# Reading a nanobody interface on a Chloroflexota stress responsive protein

The surface covered by this nanobody (VHH) was a helix, the loop after it and the adjoining β-strand of a stress responsive protein from Chloroflexota. The sequence shown may be just one domain of that protein.

Target sequence: MIQHIVLFRLNESVDDLLVSDLMANFEALPAAIPEIEHLEVARDIVGRPVSCHFGLVSRFADREALQRYQAHPVHVAAFERTKAHLDHMLVLDYELEA

Starting nanobody: QVQLQESGGGLEQPGGSLRLSCATSGVGFSIISMGWYRQAPGKQRELVATFFSDGSTKYADFVEGRFTISRDNAKNTVYLQMNGLRPEDTAVYYCHAQVRYESGGRSGFYWGQGTQVTVSS

Predicted structure:
Amino acid sequence: MIQHIVLFRLNESVDDLLVSDLMANFEALPAAIPEIEHLEVARDIVGRPVSCHFGLVSRFADREALQRYQAHPVHVAAFERTKAHLDHMLVLDYELEA
Amino acid sequence: QVQLQESGGGLEQPGGSLRLSCATSGVGFSIISMGWYRQAPGKQRELVATFFSDGSTKYADFVEGRFTISRDNAKNTVYLQMNGLRPEDTAVYYCHAQVRYESGGRSGFYWGQGTQVTVSS
Repeated sequence: MIQHIVLFRLNESVDDLLVSDLMANFEALPAAIPEIEHLEVARDIVGRPVSCHFGLVSRFADREALQRYQAHPVHVAAFERTKAHLDHMLVLDYELEA
Repeated sequence: QVQLQESGGGLEQPGGSLRLSCATSGVGFSIISMGWYRQAPGKQRELVATFFSDGSTKYADFVEGRFTISRDNAKNTVYLQMNGLRPEDTAVYYCHAQVRYESGGRSGFYWGQGTQVTVSS
């Protein structure tokens, strides 16, 4: 089992409505992408200078499942919409006991 | 924590019918969507049907009009009516739900434990 965590820091001019719209694109993924074993989509609530705007916590059976997820057209579309407003992102992948 | 409980699986003959149900339990969330995946031995999980909170539905192509997803008025239970069953429908059927939590901008996607459907040849 692979835990896949992504944190999105968006451009300075981004408002709360846009953050909600971008999060909704990721919330739609489980209906289309069976490789998703778990998905949580969450907004940052503290707002420190080092904070992201929102993030994903997800799980996949193995590296091959994660690769199929990342290449899936619905995921690519959701990521491209966020990428248009992205300052930077951080990714953490680690192995979980099944 | 959200918990899902499936029921209604069993053994059936080709052309027969089964009705699966899935109940959610827990507090502090609303349902965005609920639906069904299936996994046959040696295959990957595949989407069967999804019921969205706006009342819309989505079906996999292999359903071919044979299955119907519905939700009760309490919106805590979804059903999958399975008609015209075929041997290739034999699988473990998993309920899924996507929820939005009442506190904080957070949502989550969850699976049930599954119910076995077997269609004899």

All complexes were computer models, and every binding outcome was a prediction drawn from them rather than a measurement. Numbering runs sequentially along each chain, not by an antibody scheme.

In the starting model, the binder's CDR3 lay along the target strand, with G105, S107 and F109 pairing backbone to backbone with target R43, V41 and L39. Binder Q98, R100 and S107 gathered around E27 of the target helix, while R106 reached target E40. From the framework, Y37 met target P30 and P34, and R45 and W111 met target E37.

Each mutant was built from, and compared with, the current lead, initially the starting nanobody. Replacements always refer to the binder.

## 1. S107Y

With S107Y in CDR3, predicted affinity fell sharply. The serine had rested against target E27 and hydrogen-bonded to it, while its backbone paired with target V41. The mutant could not be placed reliably, perhaps because a tyrosine ring is too large for this spot between helix and strand.

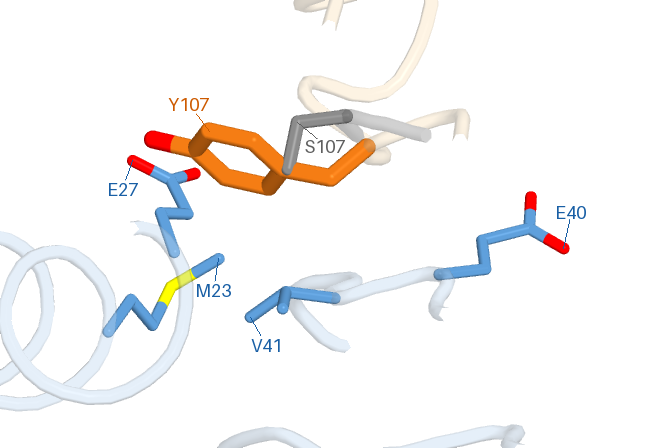
S107Y overlaid on the lead's pose near target M23, E27, E40 and V41, with the old side chain gray, the new one orange and target residues blue. These views use one predicted model apiece and draw its polar contacts as dashes; the description keeps to bonds found in a majority of the models.

## 2. R106T

The calculation disfavored R106T, one position earlier in CDR3. Arginine had formed a salt bridge with target E40 and lain against A42. Threonine is short and uncharged, so it cannot supply that bridge, which may be why the model found no dependable binding arrangement.

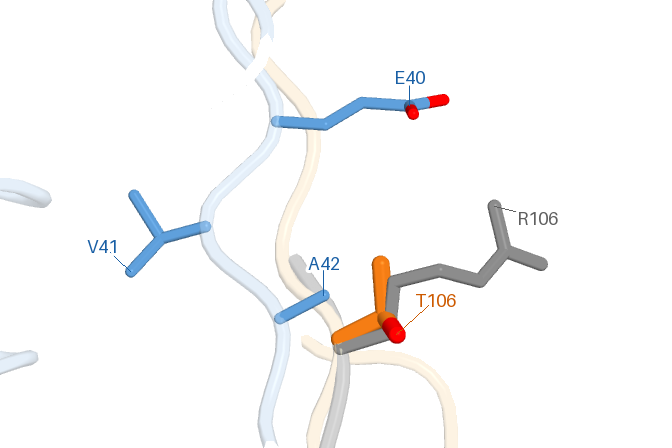
R106T beside target E40, V41 and A42.

## 3. Q98V

Predicted affinity rose strongly with Q98V in CDR3. Glutamine had touched target E27 and hydrogen-bonded to its backbone; valine gave up the bond but contacted both E27 and P30. Elsewhere, binder I32, T50 and F109 gained contacts with target E27, A31 and I36, respectively. Binder F109 lost a backbone hydrogen bond to target H38, and W111 its packing with E37.

A nonpolar side chain probably suited the proline ring and the carbon stem of the glutamate better than an amide did. This mutant became the current lead.

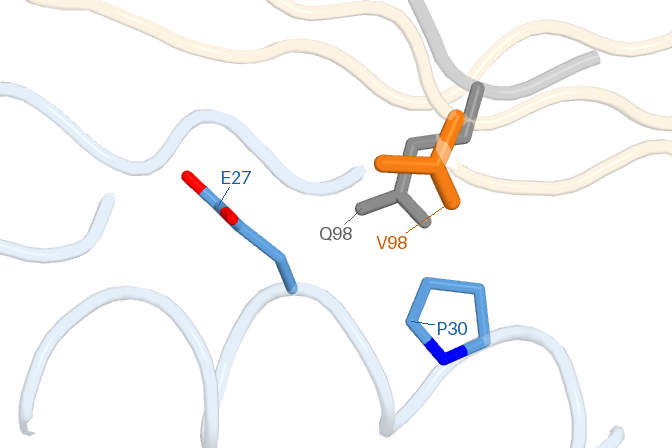
Q98V next to target E27 and P30.

## 4. R100H

R100H, also in CDR3, was heavily disfavored. The arginine's salt bridge with target E27 gave way to a glancing contact. Histidine is shorter and mostly uncharged at neutral pH, so reach, charge or both appeared to matter here.

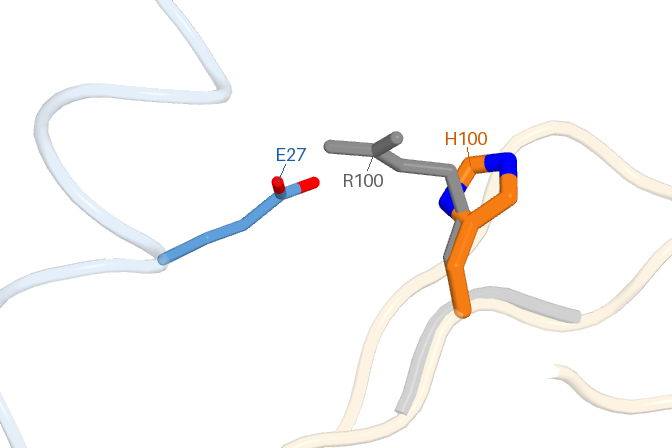
R100H and target E27.

## 5. S107G

Removing the side chain with S107G caused a steep fall in predicted affinity, and the complex could no longer be modelled with certainty. Glycine cannot crowd the target as tyrosine might, but it lacks the hydroxyl that bonded to target E27. Its flexibility may also have loosened the backbone pairing with V41.

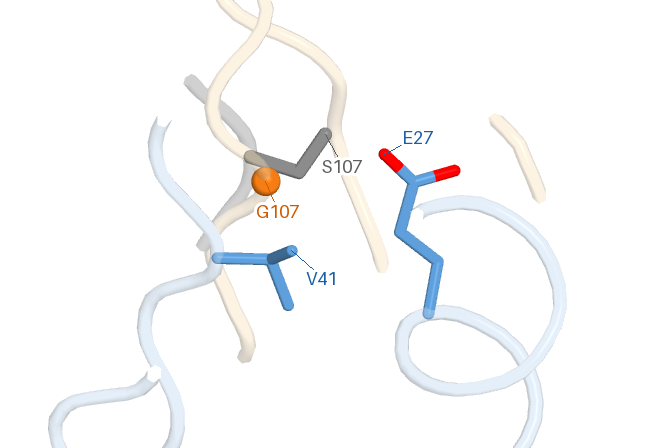
S107G overlaid on the lead's pose, with target E27 and V41.

## 6. F109M

F109M in CDR3 left predicted affinity essentially unchanged. Methionine kept the phenylalanine's contacts with target P30, I36, H38 and L39, added E37, and preserved the backbone bond to L39. An aromatic ring thus seemed unnecessary on this largely nonpolar patch. The lead retained F109.

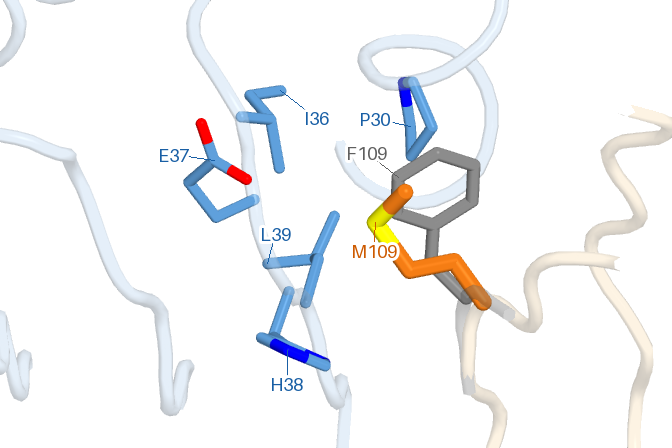
F109M among target P30, I36, E37, H38 and L39.

## 7. F52L+S107D

The pair F52L+S107D was strongly disfavored. F52 in CDR2 had leaned on target A31, and S107 had bonded to target E27 and V41; the mutant had no trustworthy pose. Aspartate would bring a negative charge close to E27, a plausible source of repulsion, although the effects of the replacements could not be separated.

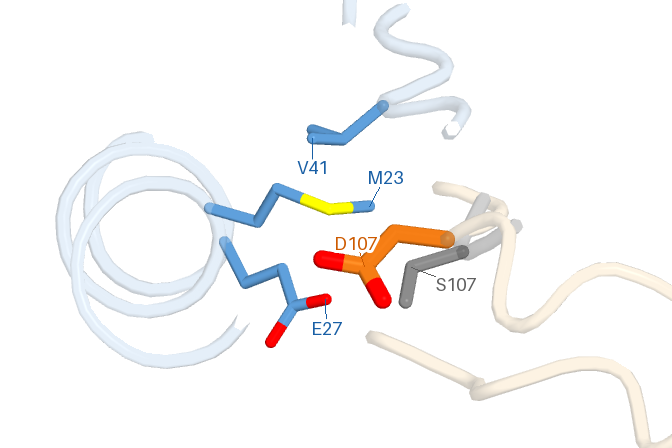
The S107D replacement overlaid on the lead's pose, near target M23, E27 and V41.

## 8. V98G

Predicted affinity dropped a long way with V98G. Where valine had covered target E27 and P30, glycine made no lasting contact. The contacts of binder I32, T50 and F109 that had arrived with valine vanished too, suggesting that a side chain here helped to seat the surrounding interface.

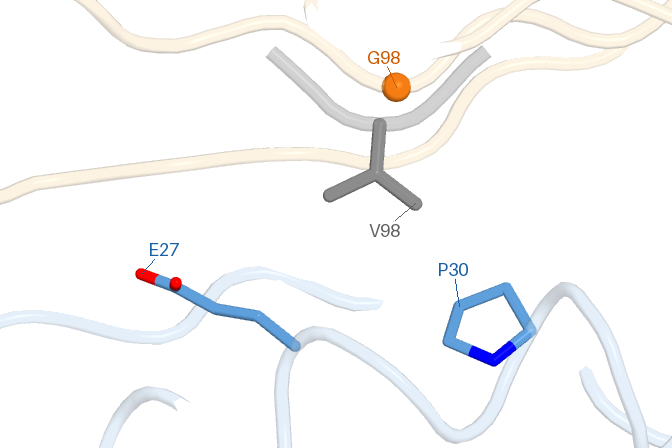
V98G beside target E27 and P30.

## 9. R100P+S107D

Combining R100P+S107D lowered predicted affinity greatly. Both original residues had engaged target E27, through a salt bridge and a hydrogen bond, and the mutant's placement was uncertain. Proline removes the positive charge and constrains the loop, while aspartate adds a negative charge. Either could have been responsible.

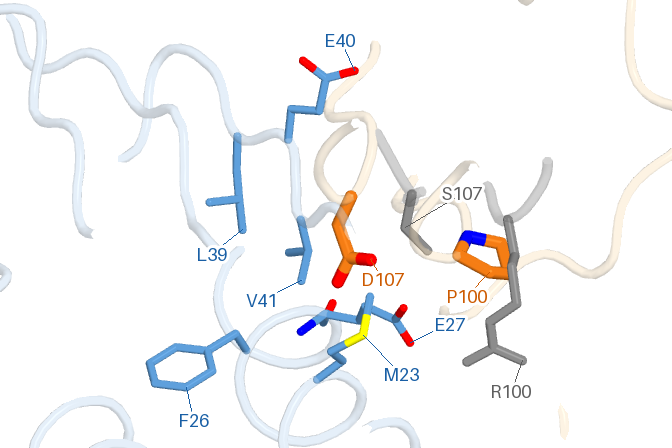
R100P+S107D overlaid on the lead's pose, with target M23, F26, E27, L39, E40 and V41.

## 10. F52I

The calculation was indifferent to F52I. Isoleucine only grazed target A31, which phenylalanine had contacted more fully, and binder T50 lost its contact with A31 as well. Meanwhile, hydrogen bonds appeared from binder Y37, F109 and W111 to target A31, H38 and I36, respectively. Gains and losses may have balanced, and F52 stayed.

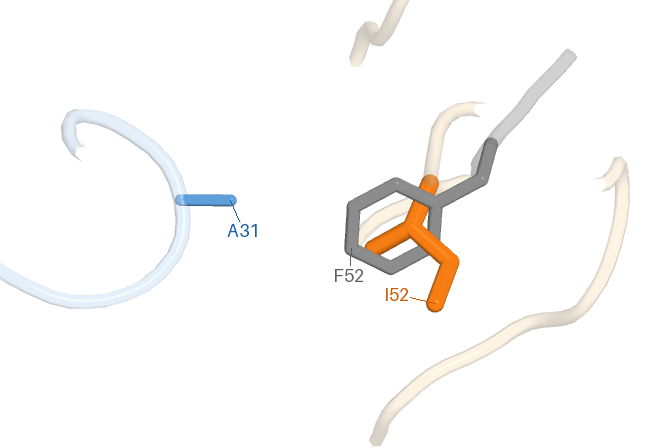
F52I next to target A31.

## 11. S107F

S107F brought a large fall in predicted affinity. No convincing complex emerged to replace the serine's bonds with target E27 and V41. Phenylalanine has roughly the bulk of tyrosine and no hydroxyl, so it probably combined crowding with the loss of a polar partner for E27.

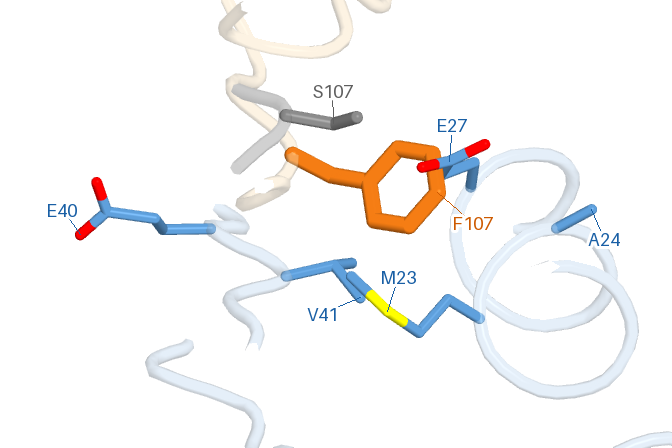
S107F overlaid on the lead's pose, among target M23, A24, E27, E40 and V41.

## 12. F52Y

Predicted affinity held about level with F52Y. Tyrosine brushed target A31 more lightly than phenylalanine had, while binder H96 picked up a contact with that alanine. As with isoleucine, the exact fit at position 52 appeared to matter little, and the lead was unchanged.

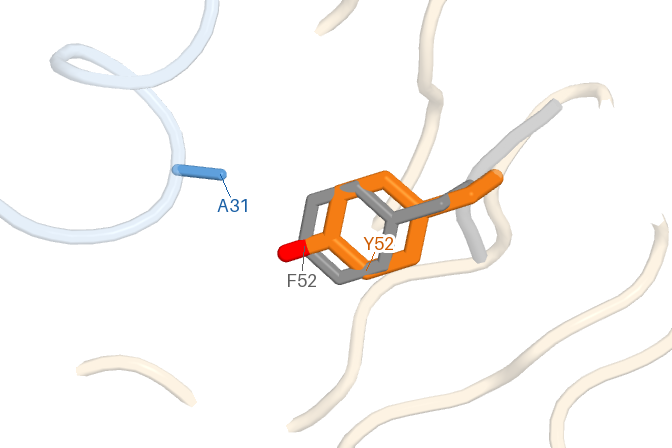
F52Y next to target A31.

## 13. S107H

The calculation came down hard against S107H, again leaving the pose unresolved. Histidine can donate a hydrogen bond, as serine did to target E27, but from a much larger group. The series suggested that position 107 needed both small size and a suitably placed donor.

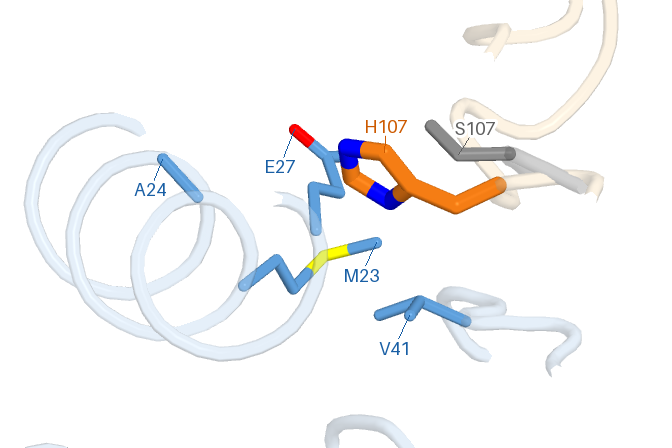
S107H overlaid on the lead's pose, near target M23, A24, E27 and V41.

## 14. K58L+F109L

With K58L+F109L, predicted affinity fell markedly. In CDR2, lysine had skimmed target A32, and leucine skimmed A31 instead. In CDR3, L109 kept contact with target P30 and H38 and the backbone bond to L39, but lost packing with I36 and L39. This mutant alone could not show which replacement was costly.

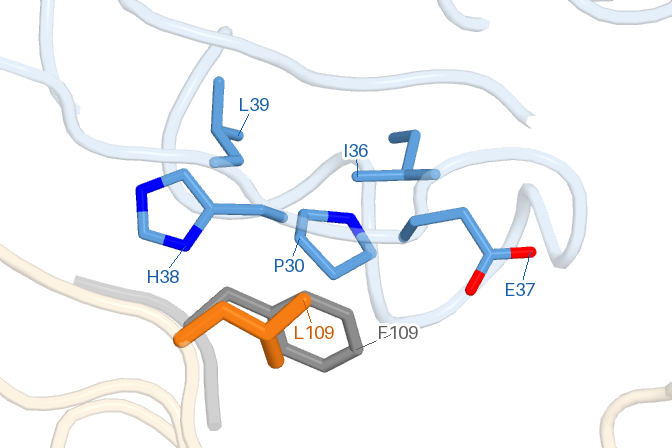
The F109L replacement of this pair, with target P30, I36, E37, H38 and L39.

## 15. F109L

On its own, F109L raised predicted affinity. Its contacts matched those in the preceding mutant: target P30 and H38 and the backbone bond to L39 remained, while packing with I36 and L39 went. Compact leucine may have fitted more comfortably than phenylalanine or methionine, though the contacts did not explain the gain.

The comparison implicated K58L in the previous fall, at least alongside L109, despite that position's faint contact with the target. The current lead now carried Q98V+F109L.

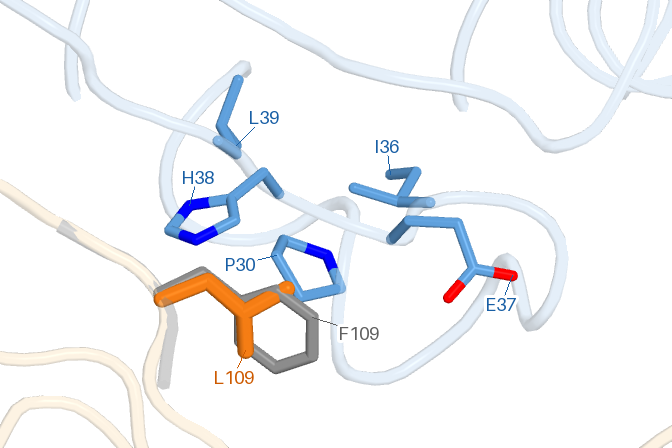
F109L alone, with target P30, I36, E37, H38 and L39.

## 16. F52V+V98R

F52V+V98R was disfavored by a wide margin. F52 had contacted target A31, and V98 target E27 and P30, but the mutant yielded no credible pose. Although arginine might seem a natural partner for E27, it would put a long, charged group against P30 and near binder R100. That explanation remained tentative, since F52V was never tested alone.

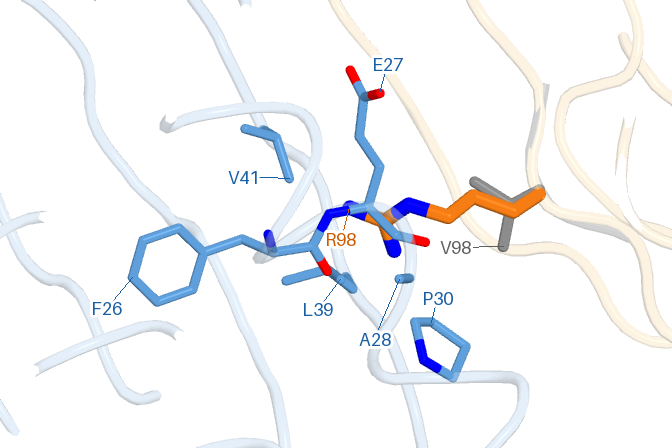
The V98R replacement overlaid on the lead's pose, among target F26, E27, A28, P30, L39 and V41.

## 17. V98M+G108A

The calculation favored V98M+G108A, both in CDR3. Methionine retained valine's contacts with target E27 and P30 and extended to L39. Alanine, like the glycine before it, made only marginal contact with target L39 and E40. The longer nonpolar side chain may have filled the space between helix and strand, and alanine may have steadied the backbone, but neither could be credited separately. Both were kept.

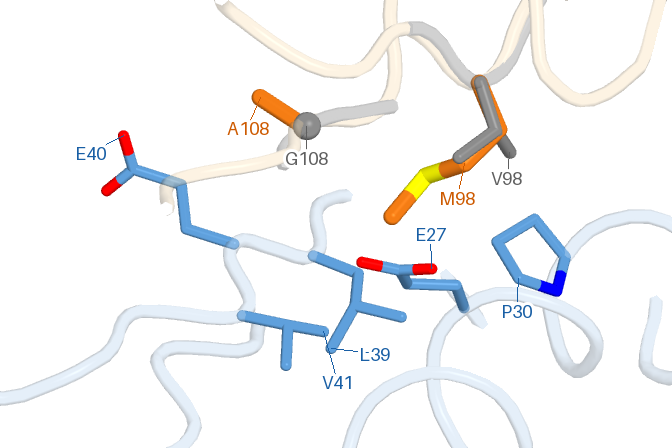
V98M+G108A with target E27, P30, L39, E40 and V41.

## The final design

The last lead was the best overall. It differed from the start by Q98M+G108A+F109L, had much higher predicted affinity, and its interface was modelled with confidence.

Final nanobody: QVQLQESGGGLEQPGGSLRLSCATSGVGFSIISMGWYRQAPGKQRELVATFFSDGSTKYADFVEGRFTISRDNAKNTVYLQMNGLRPEDTAVYYCHAMVRYESGGRSALYWGQGTQVTVSS

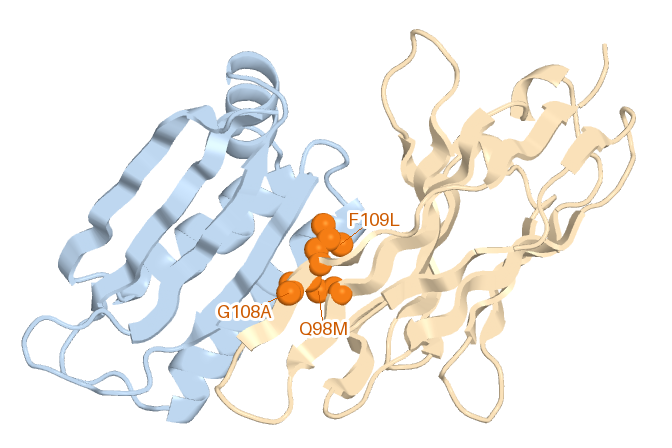
The final complex, with the target pale blue, the binder pale orange and side chains that differ from the start as orange spheres.

## What this target wants from a binder

The predictions favored a CDR3 paired with the target strand through the backbones of positions 105, 107 and 109, with positive charges facing the target's glutamates: R100 at E27 and R106 at E40. Serine at 107, small and able to bond to E27, was preferred over every alternative tried. Framework Y37, R45 and W111 also contacted the target, but were never varied.

The gains came around target P30 and L39. There the calculation favored nonpolar side chains: valine at 98, or better still methionine together with A108, and leucine at 109. Position 52 accepted phenylalanine, isoleucine or tyrosine about equally.

The predictions argued against rings or glycine at 107, glycine at 98, and giving up either CDR3 arginine at 100 or 106. Aspartate at 107, arginine at 98 and leucine at 58 also looked best avoided, although each was seen only in combination.